# Fitting a nanobody to a putative pterin-4-alpha-carbinolamine dehydratase

A phenylalanine projects from a helix at the centre of this site, and the starting nanobody (VHH) surrounds it with side chains. It belongs to our target, a putative pterin-4-alpha-carbinolamine dehydratase from Ulvibacterium.

Target sequence: MEKLSERTITERLEKFERWQYKDGAIEANFTFKDFREAFSMMTHIAFECEAHNHHPDWTNVYNSLKIRLNTHDAGGVTEKDFQLAHSIEEIIL

Starting binder: QVQLVESGGGLVQAGGSLRLSCTASGRPISEFNMAWFRQAPGKEREFLATVISLDDTTYYMDSVKGRFTISRDKGKNTVYLQMDSLKPEDTAVYYCTALEDPFNMDFYWGQGTQVTVSS

Here is the predicted structure of the unmutated complex.
């Protein structure tokens, strides 16, 4: 799995308006009604991540979730990260 | 810490039904978010459905929504997958999984049970 160029990442992000390229990863922030909803969505996402065998670096504070995706073995963002980002949006949005 | 054993798989004709069971030992299923996965030969594993420990909310992937139902019986420490309107493409090994919380992503897996749907 080869890392994508910054130009390719930027072009792909045109279809992912909630995500931005930042510090070697694609990153999005989501806000839910409360912690219960955030927990529930994180749990659903976690099972999907396990199906992909690809897991985010994420931070939850109460109803807020920041998700960062990159592919450590490739040293950057790959197609796997965009595939997972798509799946995450299907769950949340 | 928790051990999961699936059962109830077998051979069934298309259009038929089957109920899978996943019995946990070592810890109660109430401590876990429970899920079902499957893996068909030559394919990547697929998440199917989950029941959330916090509030019993269920989620289903579109491929099984309306046909499969996840449920649990805390008294028997068992999670079920009721599979109706089965299709040949549902042929796979079915796995039960448990996730205590999404912050650590430590998954527990059963060994799987084979479901074969004939045309």
């Amino acid at each position: 799995m080869e890392k994508l160029s910054e130009r390719t990442i930027t072009e792909r992000l045109e279809k992912f308006e909630r995500w931005q390229y930042k510090d070697g990863a694609i990153e999005a922030n989501f806000t839910f009604k409360d912690f219960r909803e955030a927990f529930s969505m994180m749990t659903h996402i976690a099972f999907e991540c396990e199906a992909h065998n690809h897991h985010p670096d994420w931070t939850n504070v109460y109803n807020s979730l920041k998700i960062r995706l990159n592919t450590h073995d490739a040293g950057g963002v790959t197609e796997k990260d965009f595939q997972l980002a798509h799946s995450i949006e299907e769950i949340i949005l | 810490q928790v051990q999961l054993v699936e059962s109830g798989g077998g051979l069934v004709q298309a259009g038929g039904s089957l109920r899978l069971s996943c019995t946990a030992s070592g810890r109660p299923i109430s401590e876990f978010n429970m899920a079902w996965f499957r893996q068909a030969p030559g394919k990547e594993r697929e998440f199917l459905a989950t029941v959330i420990s916090l509030d019993d909310t269920t989620y289903y992937m579109d491929s099984v929504k309306g046909r499969f139902t996840i449920s649990r019986d805390k008294g028997k420490n068992t999670v079920y997958l009721q599979m109706d309107s089965l299709k040949p493409e549902d042929t796979a090994v079915y796995y039960c999984t448990a996730l205590e919380d999404p912050f650590n992503m430590d998954f527990y897996w059963g060994q799987g049970t084979q479901v074969t749907v004939s045309s």

Nothing here is measured in a lab: every structure and outcome is a computed prediction. Numbering is sequential along each chain and follows no antibody scheme.

That phenylalanine is target F47. Around it sit binder N33 and A35 (CDR1), T50 (CDR2), T97, L99 and F107 (CDR3), and the framework's F37 and its own F47. On either side, binder D55 and R45 form salt bridges with target R36 and E50, respectively. Each variant is made from the running best, initially this design.

## I52->V and F103->L

The prediction is that the I52->V, F103->L variant binds more strongly than the running best. In CDR2, the shorter V52 keeps target F39 and T43 and adds S40. In CDR3, F103 reaches target F35, F39, M42 and N60, whereas leucine touches only M42. A longer contact list evidently need not mean a better fit. Neither substitution can be credited alone, and both are carried forward.

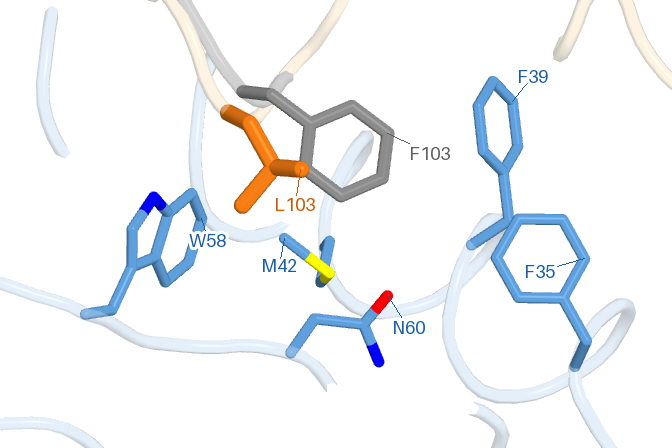
F103->L, with the old side chain gray, the new one orange, and target F35, F39, M42, W58 and N60 blue. These views use one predicted model apiece and draw its polar contacts as dashes; a bond that most other predictions lack is treated as absent in the text.

## N33->R and F107->Y

N33->R with F107->Y gives a far worse predicted binder. In the running best, N33 meets target F39, T43 and F47, while F107 lies against target A46, F47 and E50. The variant cannot be placed reliably. Both substitutions add bulk and polar groups beside the central ring, so crowding is plausible.

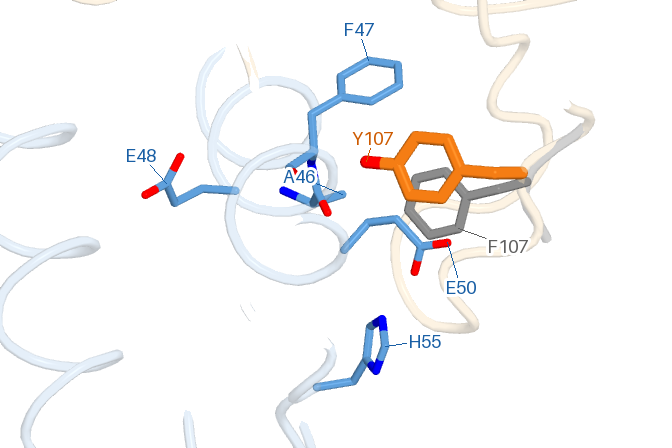
F107->Y laid onto the earlier design's pose, near target A46, F47 and E50.

## L103->I and F107->W

Judged against the running best, L103->I with F107->W confers greatly diminished predicted binding. Isoleucine moves the branch point of the side chain touching target M42, and tryptophan enlarges the ring beside target F47. Without a dependable model of the complex, we cannot see which does the harm.

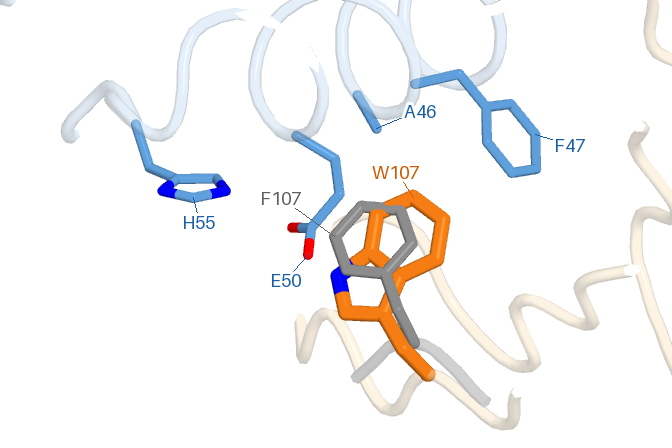
F107->W beside target A46, F47, E50 and H55.

## V52->T and E100->K

After V52->T and E100->K, the binder is expected to hold on more loosely than the running best does. T52 retains target T43 but loses F39 and S40, while binder L103 gains target N60. A hydroxyl may suit the aromatic neighbour less well than a methyl. CDR3 position 100 has no lasting contact either way, though its charge reversal could still matter.

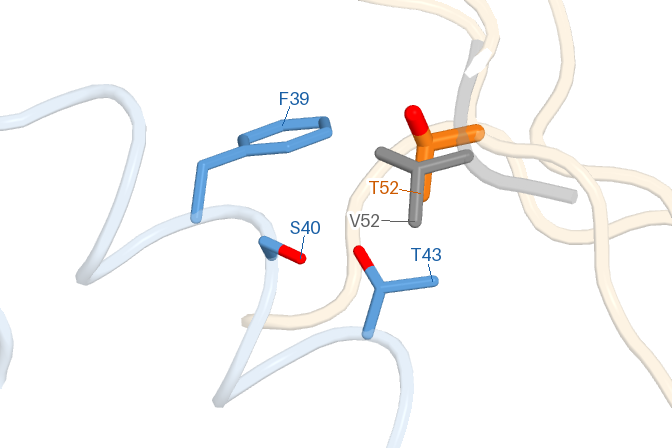
V52->T with target F39, S40 and T43.

## N33->P and Y59->A

Compared with the running best, the binder carrying N33->P and Y59->A shows a large loss of predicted affinity. No trustworthy pose emerges. Proline may distort CDR1 beside target T43 and F47, while alanine removes the CDR2 ring that rests on target S40 and H44.

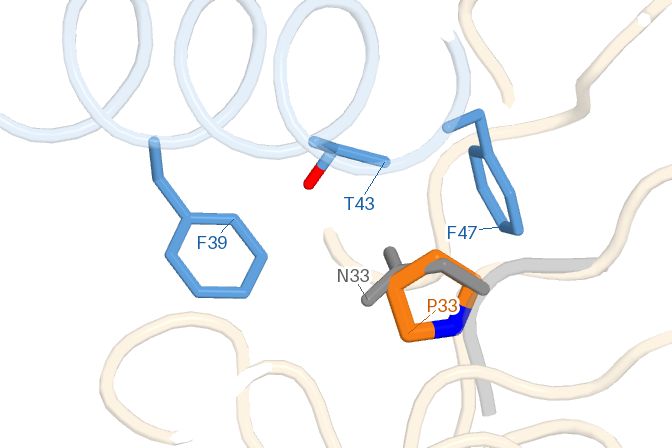
N33->P near target F39, T43 and F47.

## Y59->I

Bearing Y59->I, the binder is predicted to bind more strongly. Isoleucine keeps target H44 and releases S40, and other contacts shift too. Binder M61 now meets target H44, binder E44 hydrogen-bonds to target H52, and binder L103 reaches target N60. Meanwhile V52 leaves target S40 and T43, and T97 eases away from target F47. A compact hydrophobic side chain may let the binder settle more comfortably. This substitution is carried forward.

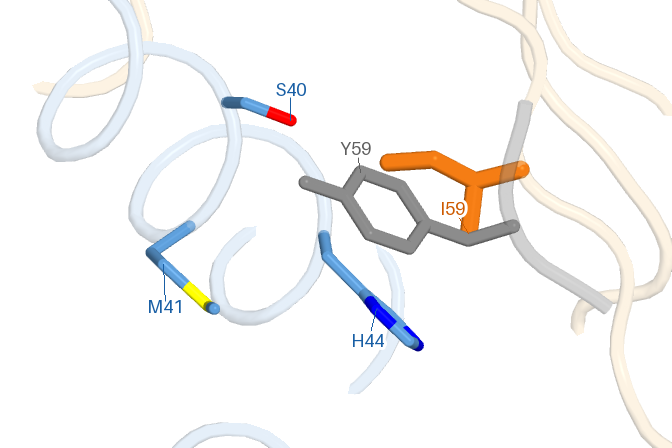
Y59->I with target S40, M41 and H44.

## P102->Q and L103->G

It seems from the model that the P102->Q, L103->G variant binds far less strongly than the running best. P102 covers target F39, M42 and T43, and L103 touches target M42 and N60, but neither replacement maintains a contact. Trading rigid proline and leucine for flexible residues probably loosens CDR3 as well as uncovering this largely hydrophobic patch.

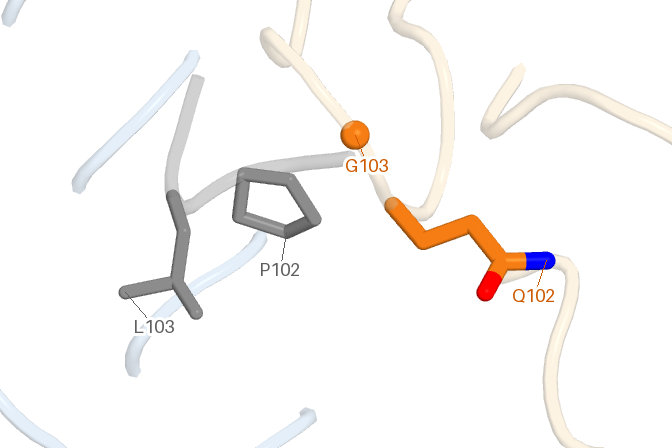
P102->Q and L103->G, with the old binder laid onto the new pose.

## L99->F and F107->M

L99->F with F107->M makes a much poorer binder in the prediction. Both original side chains press against target F47, and the variant finds no reliable placement. Adding a ring at one position apparently does not compensate for removing one at the other, perhaps because shape matters as much as hydrophobicity.

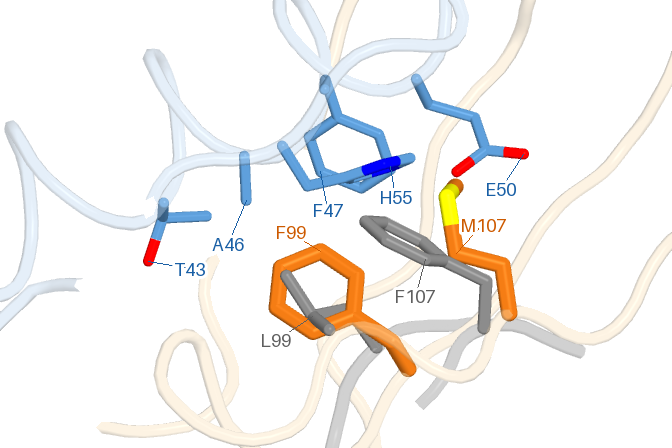
L99->F and F107->M around target T43, A46, F47 and E50.

## I59->F and F107->N

Against the running best, I59->F with F107->N confers sharply reduced computed binding. A ring returns beside target H44, while a small polar amide replaces the ring covering target A46 and F47. Lost hydrophobic packing is a reasonable guess, but the pose is too uncertain to confirm it.

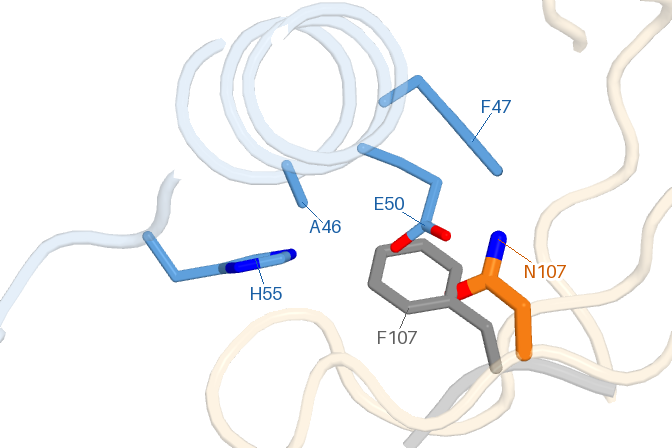
F107->N near target A46, F47, E50 and H55.

## I59->N

After I59->N, the modelled binder grips the target less tightly than the running best does. Asparagine still touches target H44, but the contacts that binder E44, M61 and L103 gained with isoleucine disappear. Binder R45 recovers its salt bridge and V52 its packing on target S40 and T43, without making up the difference. Since the two side chains are similar in size, isoleucine's nonpolar character or shape probably matters.

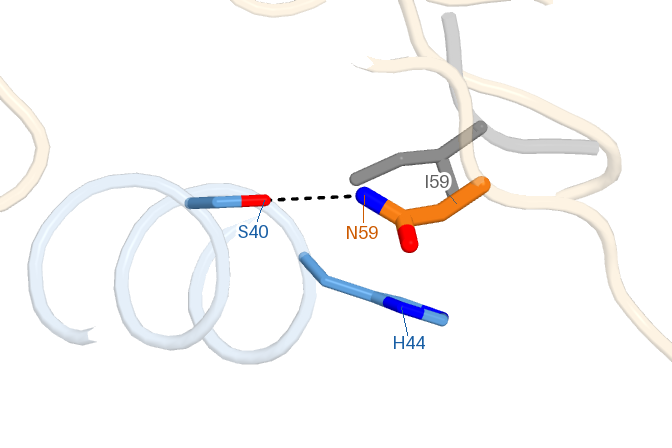
I59->N beside target S40 and H44.

## L54->W and M105->V

Relative to the running best, the binder carrying L54->W and M105->V shows a steep loss of predicted affinity. In CDR2, tryptophan meets the same target F35, R36 and F39 as leucine. In CDR3, M105 spans target A46, H55, P56 and W58, whereas valine reaches only H55. The hydrogen bond to target H52 also goes. Valine's short reach is the likelier cause, although it is not tested alone.

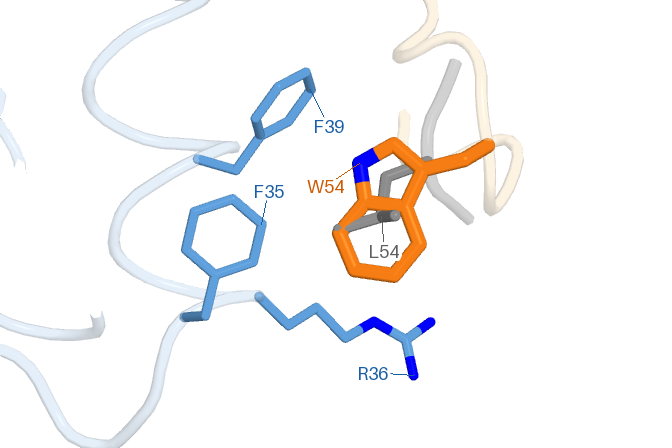
L54->W with target F35, R36 and F39.

## A35->L and F107->L

Bearing A35->L and F107->L, the binder is expected to bind far less strongly. Both positions border target F47, and no dependable pose results. Leucine may be too large for the alanine's space, or a poor substitute for the flat ring at 107.

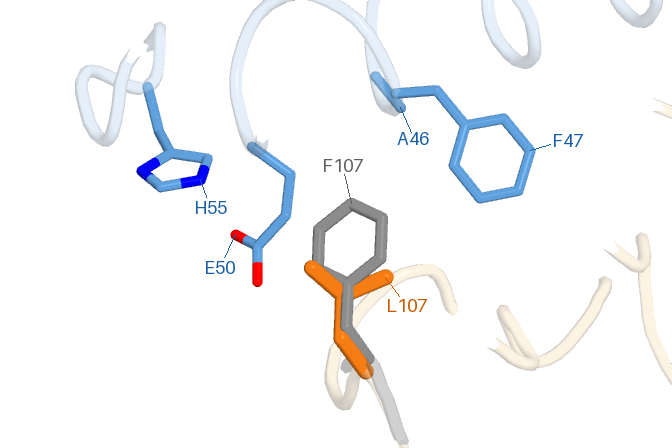
F107->L laid onto the earlier design's pose, beside target A46, F47 and E50.

## L54->Q and P102->Y

The L54->Q, P102->Y variant appears, by computation, to bind much less strongly than the running best. L54 and P102 both lean on target F39. Glutamine makes one neighbour polar, while tyrosine enlarges the other and frees its backbone. Either could disrupt the patch, but the variant's contacts cannot be assigned.

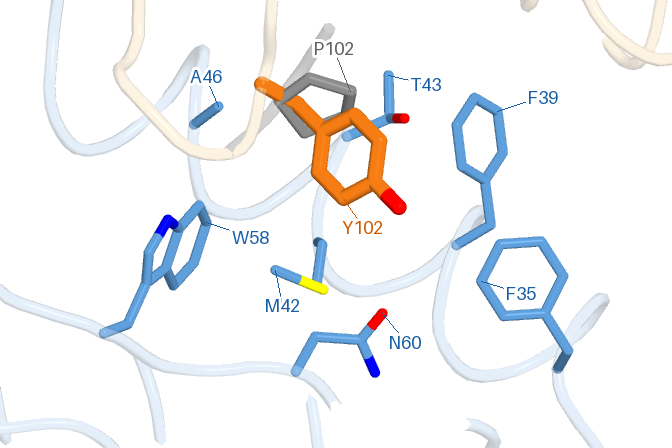
P102->Y among target F39, M42, T43 and W58.

## T97->V and M105->F

T97->V with M105->F gives a better predicted binder. Position 97 only grazes target F47 before and after. F105 keeps methionine's contacts with target A46, H55, P56 and W58 and adds C49. Binder P102 gains a backbone hydrogen bond to target W58, R45 regains its salt bridge and V52 returns to target T43, though contacts with target H52 and N60 lapse. The ring plausibly fills the space between helix and loop better, but valine may contribute. Both are carried forward.

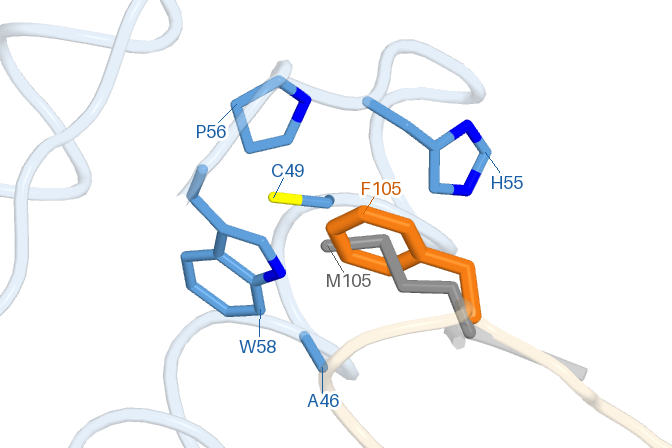
M105->F with target A46, C49, H55, P56 and W58.

## L103->F and F107->D

Judged against the running best, L103->F with F107->D confers far weaker predicted binding, with no reliable pose. L103 now touches target M42 and makes a backbone hydrogen bond to target W58. The starting design accommodates phenylalanine there, so suspicion falls on aspartate, which removes a ring and brings negative charge near target E50.

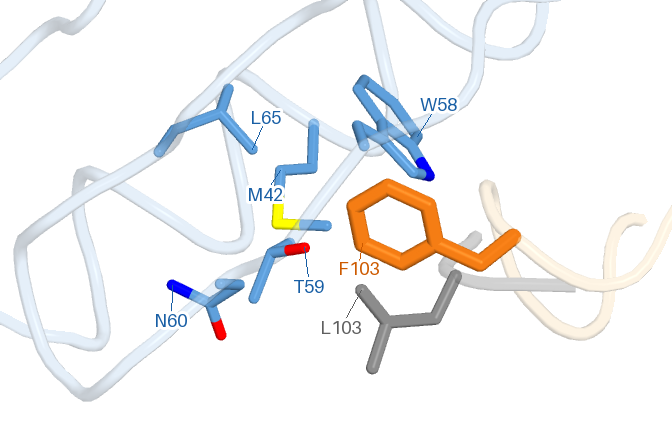
L103->F laid onto the earlier design's pose, near target M42, W58 and N60.

## T50->F and L103->T

After T50->F and L103->T, the binder is predicted to hold on more loosely than the running best does. Position 50 extends its contact from target F47 to T43 and H44, but binder V52 and I59 lose those same residues, suggesting that the ring displaces its neighbours. T103 keeps the backbone hydrogen bond to target W58 but loses target M42.

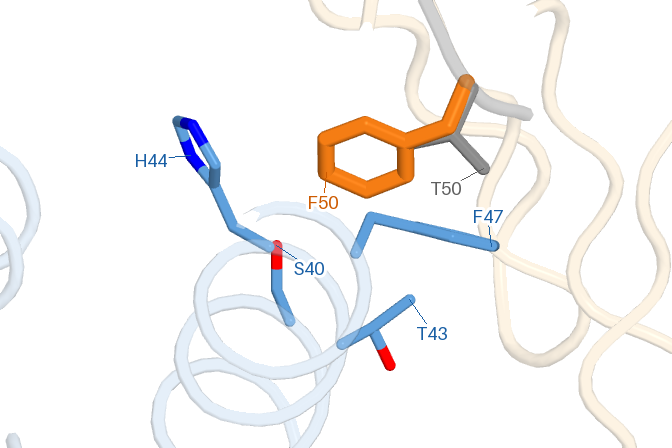
T50->F with target S40, T43, H44 and F47.

## The final design

The overall best carries I52->V, Y59->I, T97->V, F103->L and M105->F, and is predicted to bind far better than the start, with a confidently modelled interface.

Final binder: QVQLVESGGGLVQAGGSLRLSCTASGRPISEFNMAWFRQAPGKEREFLATVVSLDDTTIYMDSVKGRFTISRDKGKNTVYLQMDSLKPEDTAVYYCVALEDPLNFDFYWGQGTQVTVSS

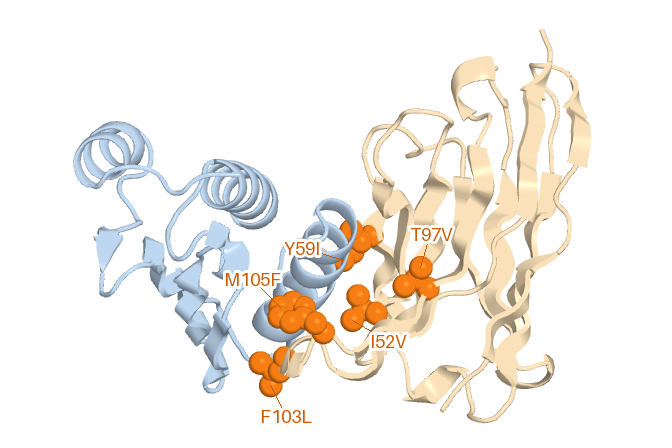
The final complex, with the target pale blue, the binder pale orange and side chains that differ from the start as orange spheres.

## What this target wants

The predictions favor a close, mostly hydrophobic enclosure of target F47, including binder N33, A35, F37, F47, T50, L99 and F107. Keeping F107 is prudent: every variant replacing it fares far worse, although each also carries another substitution.

Around that core, they favor compact nonpolar side chains at binder 52, 59 and 103, with the cleanest evidence for I59 against target H44. They also favor L54 and P102 over target F39, and a large hydrophobic residue at 105 reaching target P56 and W58. Binder D55 pairs with target R36, and R45 and W109 engage target E50, though no variant tests these positions.

The patterns to avoid, mostly inferred from paired substitutions, are extra bulk around target F47, polar replacements at hydrophobic contacts, and CDR3 changes that loosen the loop or shorten the reach of position 105.